# Reshaping a nanobody against an RrF2 family regulator

A lone tryptophan sits on a helix near the C-terminus of the target, an RrF2 family transcriptional regulator from an uncultured Secundilactobacillus species. The starting nanobody covers this residue and the polar and charged groups around it. Every structure here is a computed model, and every verdict on binding is calculated rather than measured.

Target sequence: MLFINATNIGLHVMTYFVQQHQQSNVTIQTLASRFQVSPTYLAKILARLVKADLIVSVTGVNGGYRLSQAAETLTFTQVITALEGQPTFQDTLDDATSYCTIADTVLQAEAQMWQALSKKRLIDLNTI

Starting nanobody: EVQLVESGGGLVQAGGSLRLSCVASGIKRKPFVMAWYRQPPGNERDWVATIVIRSTDYADSVKGRFTVSRDNAKNTLYLQMNSLEPEDTATYYCWDEINRIWGQGTLVTVSS

Computed backbone of the complex, before any changes:
């Protein structure tokens, strides 16, 4: 399962916010420069993170972006699903079907991935 | 707006059973990851169990005694608690990982 490039950028942006000791707003120009991406492309990523209520956009002279809620509840699953969308394998989630052992094996592995990512908080990452 | 309402808490003797329910309303994003946490009196909130689609995982302290399940038609998450011990006394909270919403909690008291 490969995630799109926007997801990698989103994870780095959210990790940056979690690792900030100051509660100041961060501008799109600062983020774009730090991650070496165009401000236009980054704006699309940030909009998705705002829509998912992971960050808030603040207007004005000291505006920018900051975390919407406490950093300690932010997980990999939240950021990844904000940018990738949610799993769409509902029609293959039939517990009663034994004929589709290949599909069931893949679904079990995917569910284990989401279990692990939901236990991985961004605040627990080392800065190195 | 997404809201979670827990119910089913109460007073039970050690060795007894309770079934907690968490009813979701106002769902914006499908809550494919849901969990139960508990907060013992005077302590931090501890993870109890998580359900992802149909996959379940449990804290070591509750394995074999607690079962998490869900009914998607009713938008309800359940926690079946068996062989209850006084150490299970806590306020139990439902957590919607995707929508980042806590329920209000339901108190479970296990007497010896």
């Amino acid at each position: 399962m490969l995630f799109i490039n926007a997801t990698n950028i989103g994870l780095h942006v959210m990790t940056y916010f979690v690792q900030q000791h100051q509660q100041s707003n961060v501008t799109i120009q600062t983020l774009a420069s730090r991650f070496q991406v165009s401000p236009t492309y980054l704006a699309k990523i940030l909009a998705r993170l705002v829509k998912a209520d992971l960050i808030v956009s603040v207007t004005g002279v000291n505006g920018g972006y900051r975390l919407s809620q406490a950093a300690e509840t932010l997980t990999f699953t939240q950021v990844i699903t904000a940018l990738e969308g949610q799993p769409t394998f509902q029609d293959t989630l039939d517990d009663a079907t034994s004929y589709c052992t290949i599909a069931d094996t893949v679904l079990q592995a995917e569910a284990q991935m989401w279990q692990a990512l939901s236990k991985k908080r961004l605040i627990d990452l080392n800065t190195i | 707006e997404v809201q979670l309402v827990e119910s089913g808490g109460g007073l039970v003797q050690a060795g007894g059973s309770l079934r907690l329910s968490c009813v979701a309303s106002g769902i914006k994003r499908k809550p494919f990851v849901m969990a139960w946490y508990r907060q013992p009196p005077g302590n931090e909130r501890d993870w109890v169990a998580t359900i992802v689609i149909r996959s379940t995982d449990y804290a070591d302290s509750v394995k074999g005694r607690f079962t998490v399940s869900r009914d998607n038609a009713k938008n309800t998450l359940y926690l079946q608690m068996n062989s209850l011990e006084p150490e299970d006394t806590a306020t139990y909270y439902c957590w919607d990982e995707i929508n980042r919403i806590w329920g209000q909690g339901t108190l479970v008291t296990v007497s010896s």

Numbering runs sequentially along each chain, without an antibody scheme. Each trial modifies the current lead, initially the starting nanobody, and is compared with it.

1. Binder R54, in CDR2, forms a salt bridge with target D104 and a hydrogen bond to the backbone of target L93. What does R54D do? Prediction: binding weakens. The aspartate finds no lasting partner, and binder K30 loses its backbone bond to target Q86. An acid is probably unwelcome so near D104.

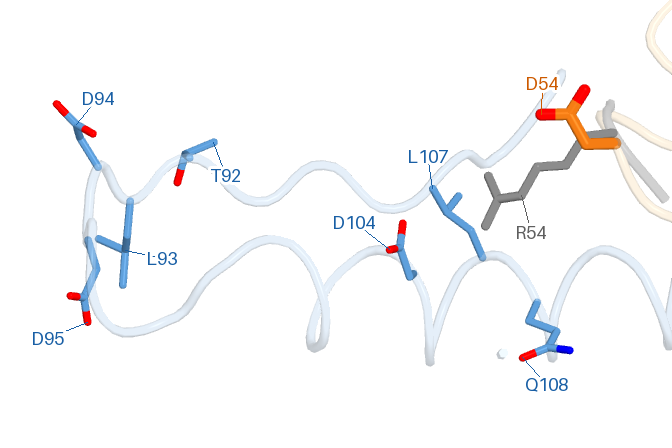
R54D near target L93 and D104, with the old side chain gray, the new one orange and target residues blue. Only one of the repeated predictions is pictured each time, with dashes for its possible hydrogen bonds; the text follows the consensus of the predictions, so the two can differ.

2. Binder V52, in CDR2, rests against target A111, Q115 and the tryptophan, W114. How does V52M fare? Prediction: binding weakens sharply. No reliable binding arrangement emerges, so we can only infer that methionine is too long for the space against this helix.

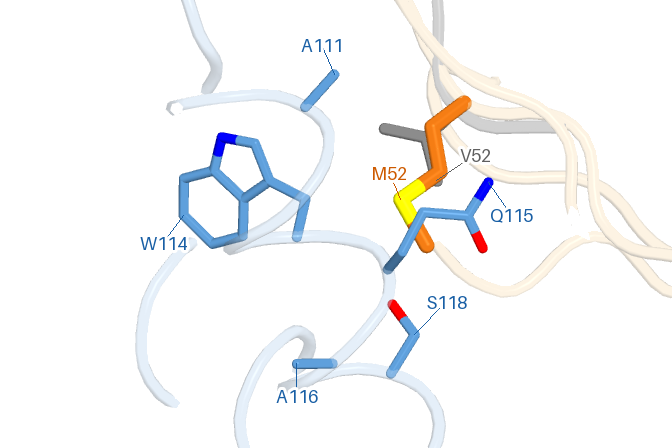
V52M overlaid on the earlier design's pose, beside target A111, W114 and Q115.

3. In CDR3, binder E97 hydrogen-bonds to target T75 through its side chain and to target Q78 through its backbone. What follows from E97I? Prediction: the replacement weakens binding. Isoleucine keeps the backbone bond and touches target T77, but the T75 bond goes, as do those from binder R100 to target A70 and T73. Nonpolar contact apparently cannot repay these losses.

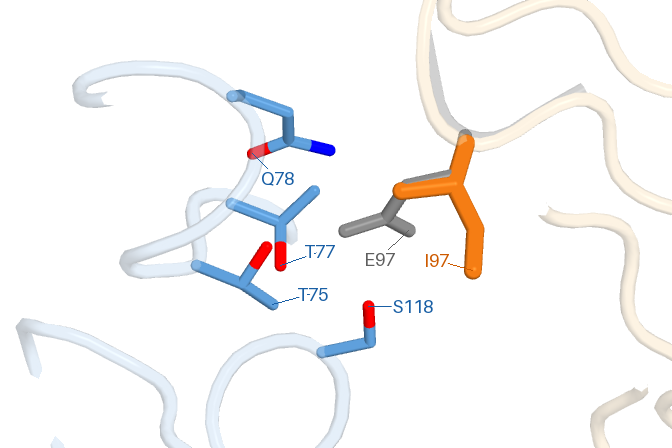
E97I among target T75, T77 and Q78.

4. Binder R100, also in CDR3, hydrogen-bonds to target T73 and the backbones of D53 and A70, while lying against L54, Q69, L74 and Q78. What should we expect of R100Q? Prediction: much weaker binding. The nanobody can no longer be placed with confidence. Glutamine probably lacks the reach and the many hydrogen-bond donors of arginine.

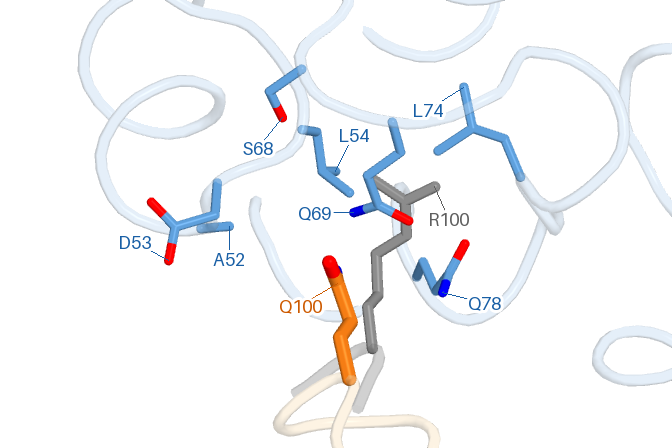
R100Q with target D53, L54, Q69 and Q78.

5. Binder I53, in CDR2, touches only target L93. What happens with I53Y? Prediction: binding strengthens, and this becomes the current lead. Tyrosine keeps L93, adds target F89, L107, Q108 and A111, and hydrogen-bonds to D104. Although binder R54 and R100 shed some contacts, a large side chain with a polar tip seems to suit this nonpolar patch edged by an acid.

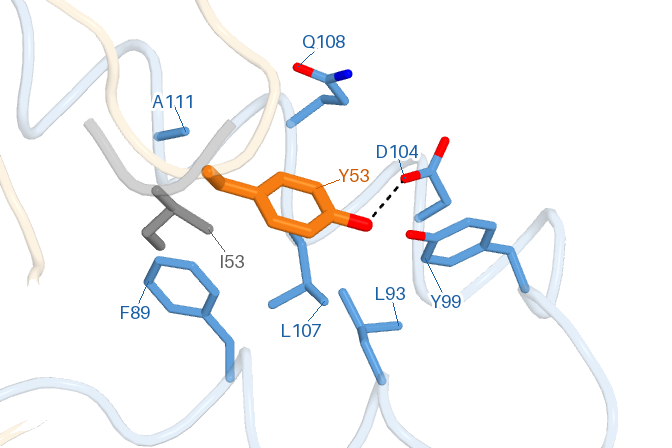
I53Y among target F89, L93, D104 and L107.

6. In CDR1, binder K30 bonds through its backbone to target Q86, and binder F32 touches target T81, Q86, P87, F89 and W114. Binder D57 in CDR2 pairs with target K119, and binder I98 in CDR3 meets target T81. What comes of K30H+F32W+D57L+I98M? Prediction: binding is about the same, so the current lead stays. The nanobody shifts, with histidine against Q86, tryptophan adding target T77 and methionine making scant contact. Leucine trades the salt bridge for target A111, Q112 and Q115. Gains and losses may cancel, but their separate effects are unknown.

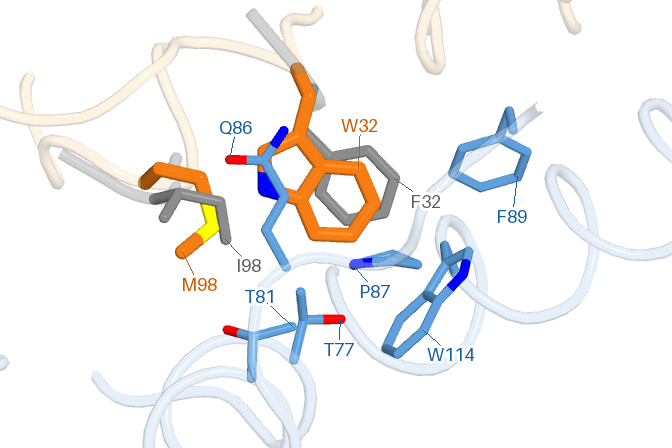
F32W+I98M near target T77, T81, Q86 and W114.

7. Binder Y53 now spans the patch around target F89 and L107 and bonds to D104. Where does Y53Q take us? Prediction: to far weaker binding. Glutamine only grazes L107, and binder T50 loses its backbone bond to target Q115. A polar tip alone seems insufficient without the size to cover the patch.

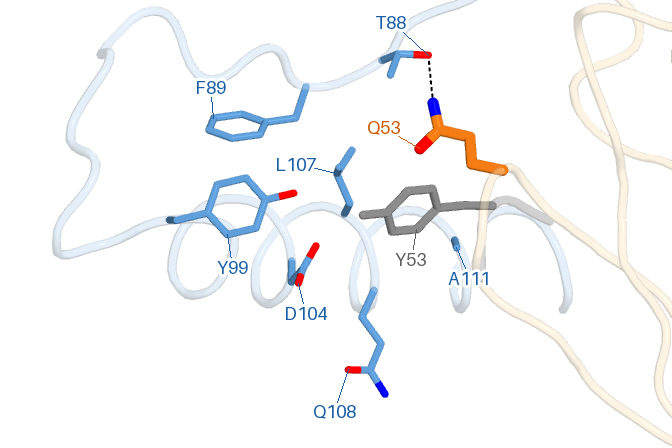
Y53Q with target F89, D104, L107 and Q108.

8. Binder T50, in CDR2, bonds to target Q115, binder Y53 covers its patch, binder R54 now only skims the area around target D104, and binder I98 touches target T81. What is the effect of T50V+Y53H+R54S+I98P? Prediction: binding weakens greatly. The model offers no dependable complex. Losing the tyrosine or constraining CDR3 with proline could contribute, but no single replacement can be blamed.

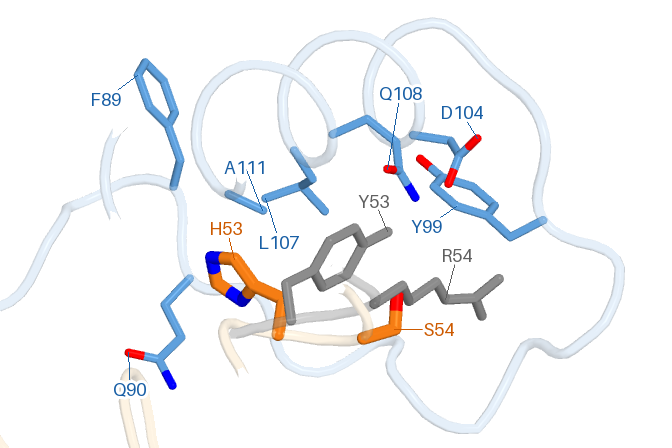
Y53H+R54S near target F89, Y99, D104 and Q108.

9. Binder K30 holds target Q86 by a backbone hydrogen bond. What does K30R bring? Prediction: little change in binding, and the lysine stays. Arginine merely brushes Q86, which suggests that the choice between these two basic side chains matters little.

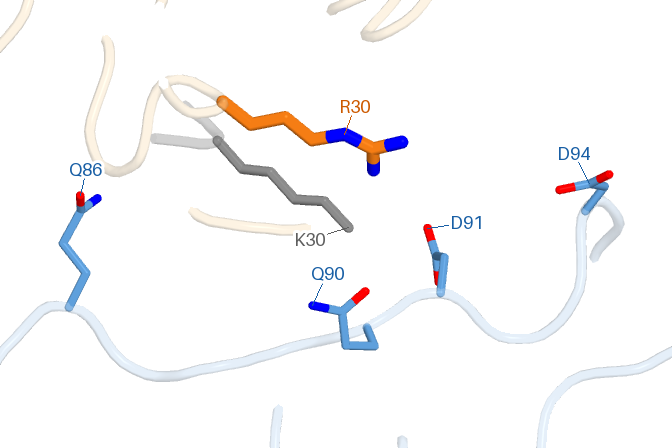
K30R beside target Q86, Q90 and D91.

10. Binder T50 lies against target Q115 and bonds to it through the backbone. How about T50S? Prediction: binding holds roughly level, and the replacement is not kept. Serine makes its own hydrogen bond to Q115, so one small polar residue appears to stand in for the other.

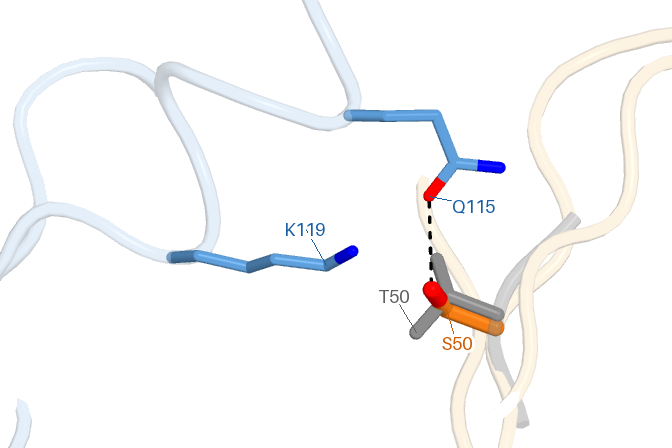
T50S with target Q115 and K119.

11. The ring of binder F32 contacts target T81, Q86, P87, F89 and W114. Which way does F32Q go? Prediction: it strengthens binding and joins the current lead. Glutamine retains only Q86, P87 and F89, while binder E97 gains target T77 and S118, and binder I98 gains Q86. CDR3 may settle more closely, though the contacts do not clearly explain the gain.

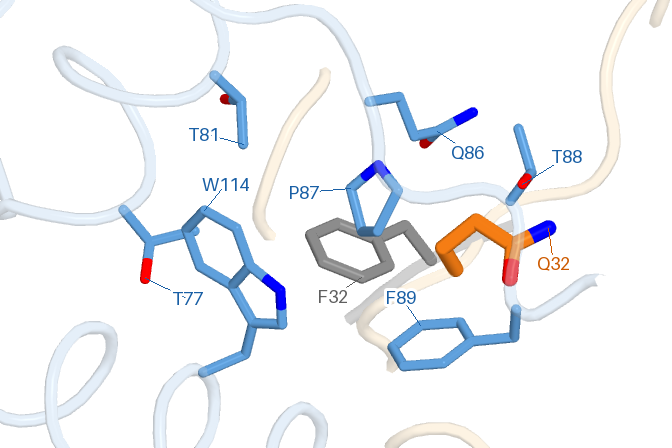
F32Q among target Q86, P87, F89 and W114.

12. Binder V33, in CDR1, scarcely reaches target W114 and S118. Binder T50 meets target Q115, binder Y53 bonds to target D104 from its patch, and binder I98 touches target T81, Q86 and P87. What results from V33I+T50D+Y53R+I98V? Prediction: stronger binding, and all four are carried forward. Isoleucine presses against P87 and W114, while aspartate bonds to Q115 and forms a salt bridge with target K119. Arginine lies along target F89 and L107, pairs with D104 and bonds to Q108, and valine keeps T81 and Q86. Better charge matching is a plausible reason, but the credit belongs to the set.

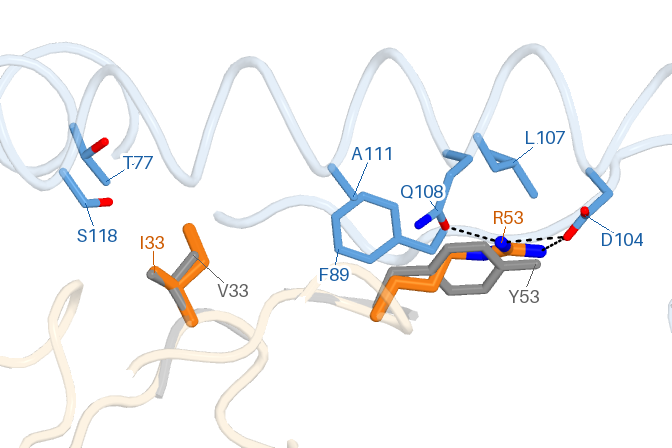
Y53R+V33I with target F89, D104, L107 and S118.

13. Binder E97 now hydrogen-bonds to target T75 and Q78 and touches T77 and S118. What would E97N do? Prediction: binding weakens severely. The nanobody adopts a different pose, with asparagine bonded to target E110. The shorter, neutral side chain probably cannot maintain the original network.

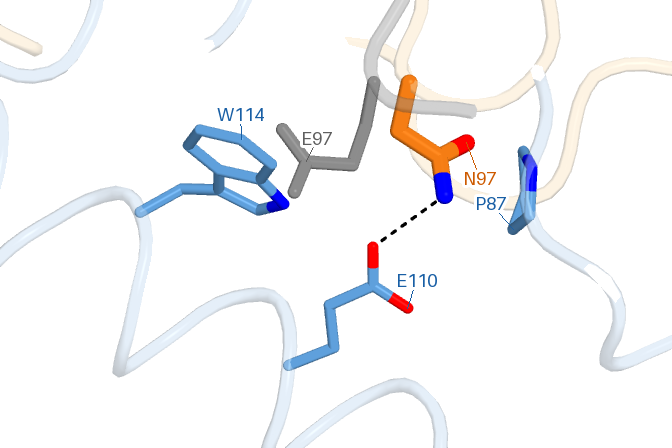
E97N near target P87, E110 and W114, with the old binder overlaid on the new pose.

14. With its CDR2 neighbours changed, binder V52 sits against target F89, A111 and Q115. How does V52M behave in this setting? Prediction: once again, binding is far weaker. No trustworthy placement is found. The same result in two backgrounds supports the idea that room here is limited.

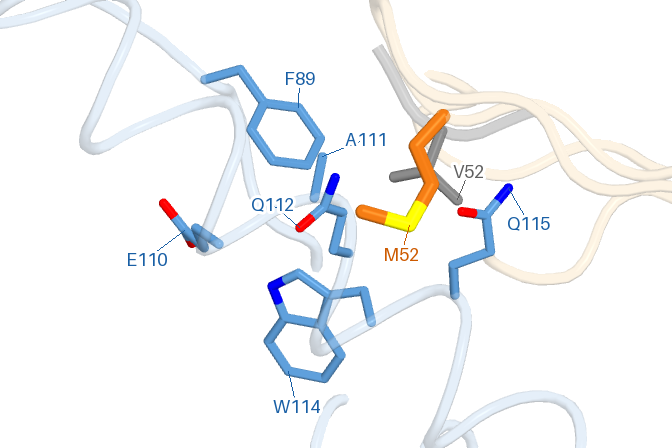
V52M overlaid on the earlier design's pose, near target F89, A111, W114 and Q115.

15. Binder R100 now hydrogen-bonds to target Q69, T73 and Q78. What do we get from R100H? Prediction: weakened binding. Histidine rests against target L54, Q69 and Q78 without those bonds, and binder E97 loses its bonds to Q78 as well. The two CDR3 residues seem to work as one network.

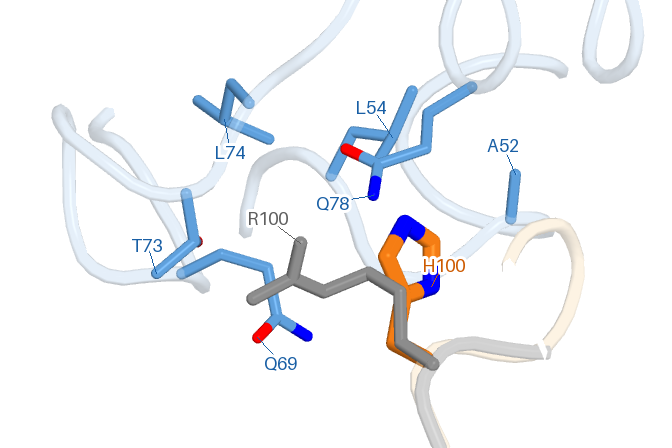
R100H among target L54, Q69, T73 and Q78.

16. Binder I51, in CDR2, makes only glancing contact with target Q115. What about I51L? Prediction: binding is essentially unchanged, and the current lead stands. Leucine is just as peripheral, so the difference in branching probably goes unfelt by the target.

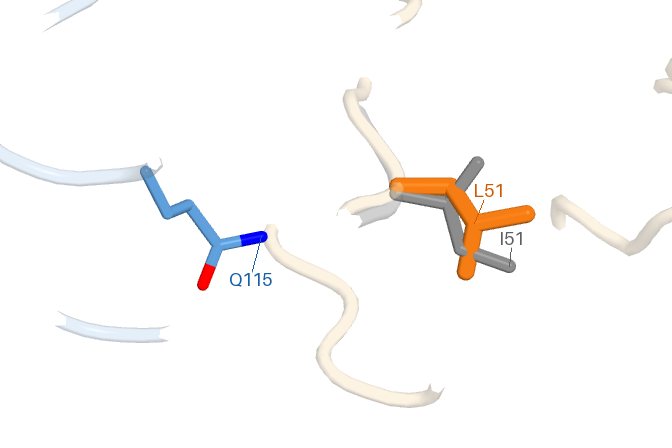
I51L beside target Q115.

17. Binder E97 still bonds to target T75 and Q78. What is the consequence of E97R? Prediction: a large weakening of binding. In a different pose, arginine pairs with target E110, bonds to the backbone of G85 and touches P87 and W114. These contacts apparently cannot make up for leaving the site that glutamate occupies.

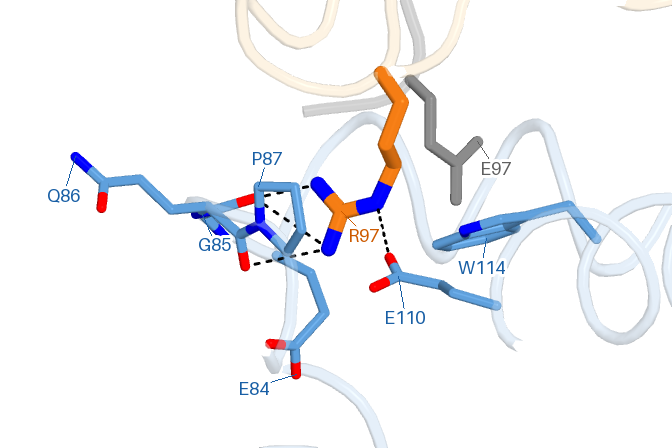
E97R near target G85, P87, E110 and W114, with the old binder overlaid on the new pose.

The best design is the one from trial 12, which carries F32Q+V33I+T50D+I53R+I98V relative to the start. It is predicted to bind far more strongly than the starting nanobody, and its interface is modelled with confidence.

Final nanobody: EVQLVESGGGLVQAGGSLRLSCVASGIKRKPQIMAWYRQPPGNERDWVADIVRRSTDYADSVKGRFTVSRDNAKNTLYLQMNSLEPEDTATYYCWDEVNRIWGQGTLVTVSS

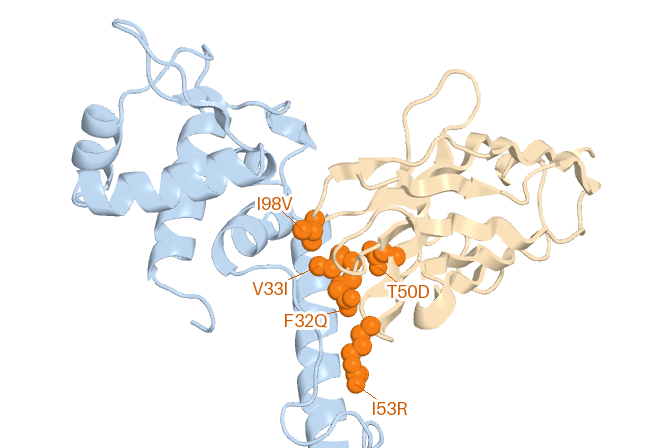
The final complex, with the target pale blue, the binder pale orange and side chains that differ from the start as orange spheres.

So what does this target want? In CDR3, the predictions favor glutamate at binder position 97 and arginine at 100, which together hydrogen-bond to target Q69, T73, T75 and Q78. In CDR2, they favor a compact valine at 52 against the helix bearing target W114. Binder position 53 does best with a large residue, tyrosine or arginine, that covers target F89 and L107 while reaching D104.

The favored design also matches charges, with binder R53 and R54 facing target D104, and binder D50 and D57 facing target K119. In CDR1, glutamine at 32 is preferred to phenylalanine beside the target's Q86 loop. Binder I33, D50, R53 and V98 are supported only as a group, while conservative replacements at 30 and 51 make little difference.

The predictions argue against methionine at binder position 52, glutamine at 53, aspartate at 54, and giving up E97 or R100, even for a residue that makes new contacts of its own.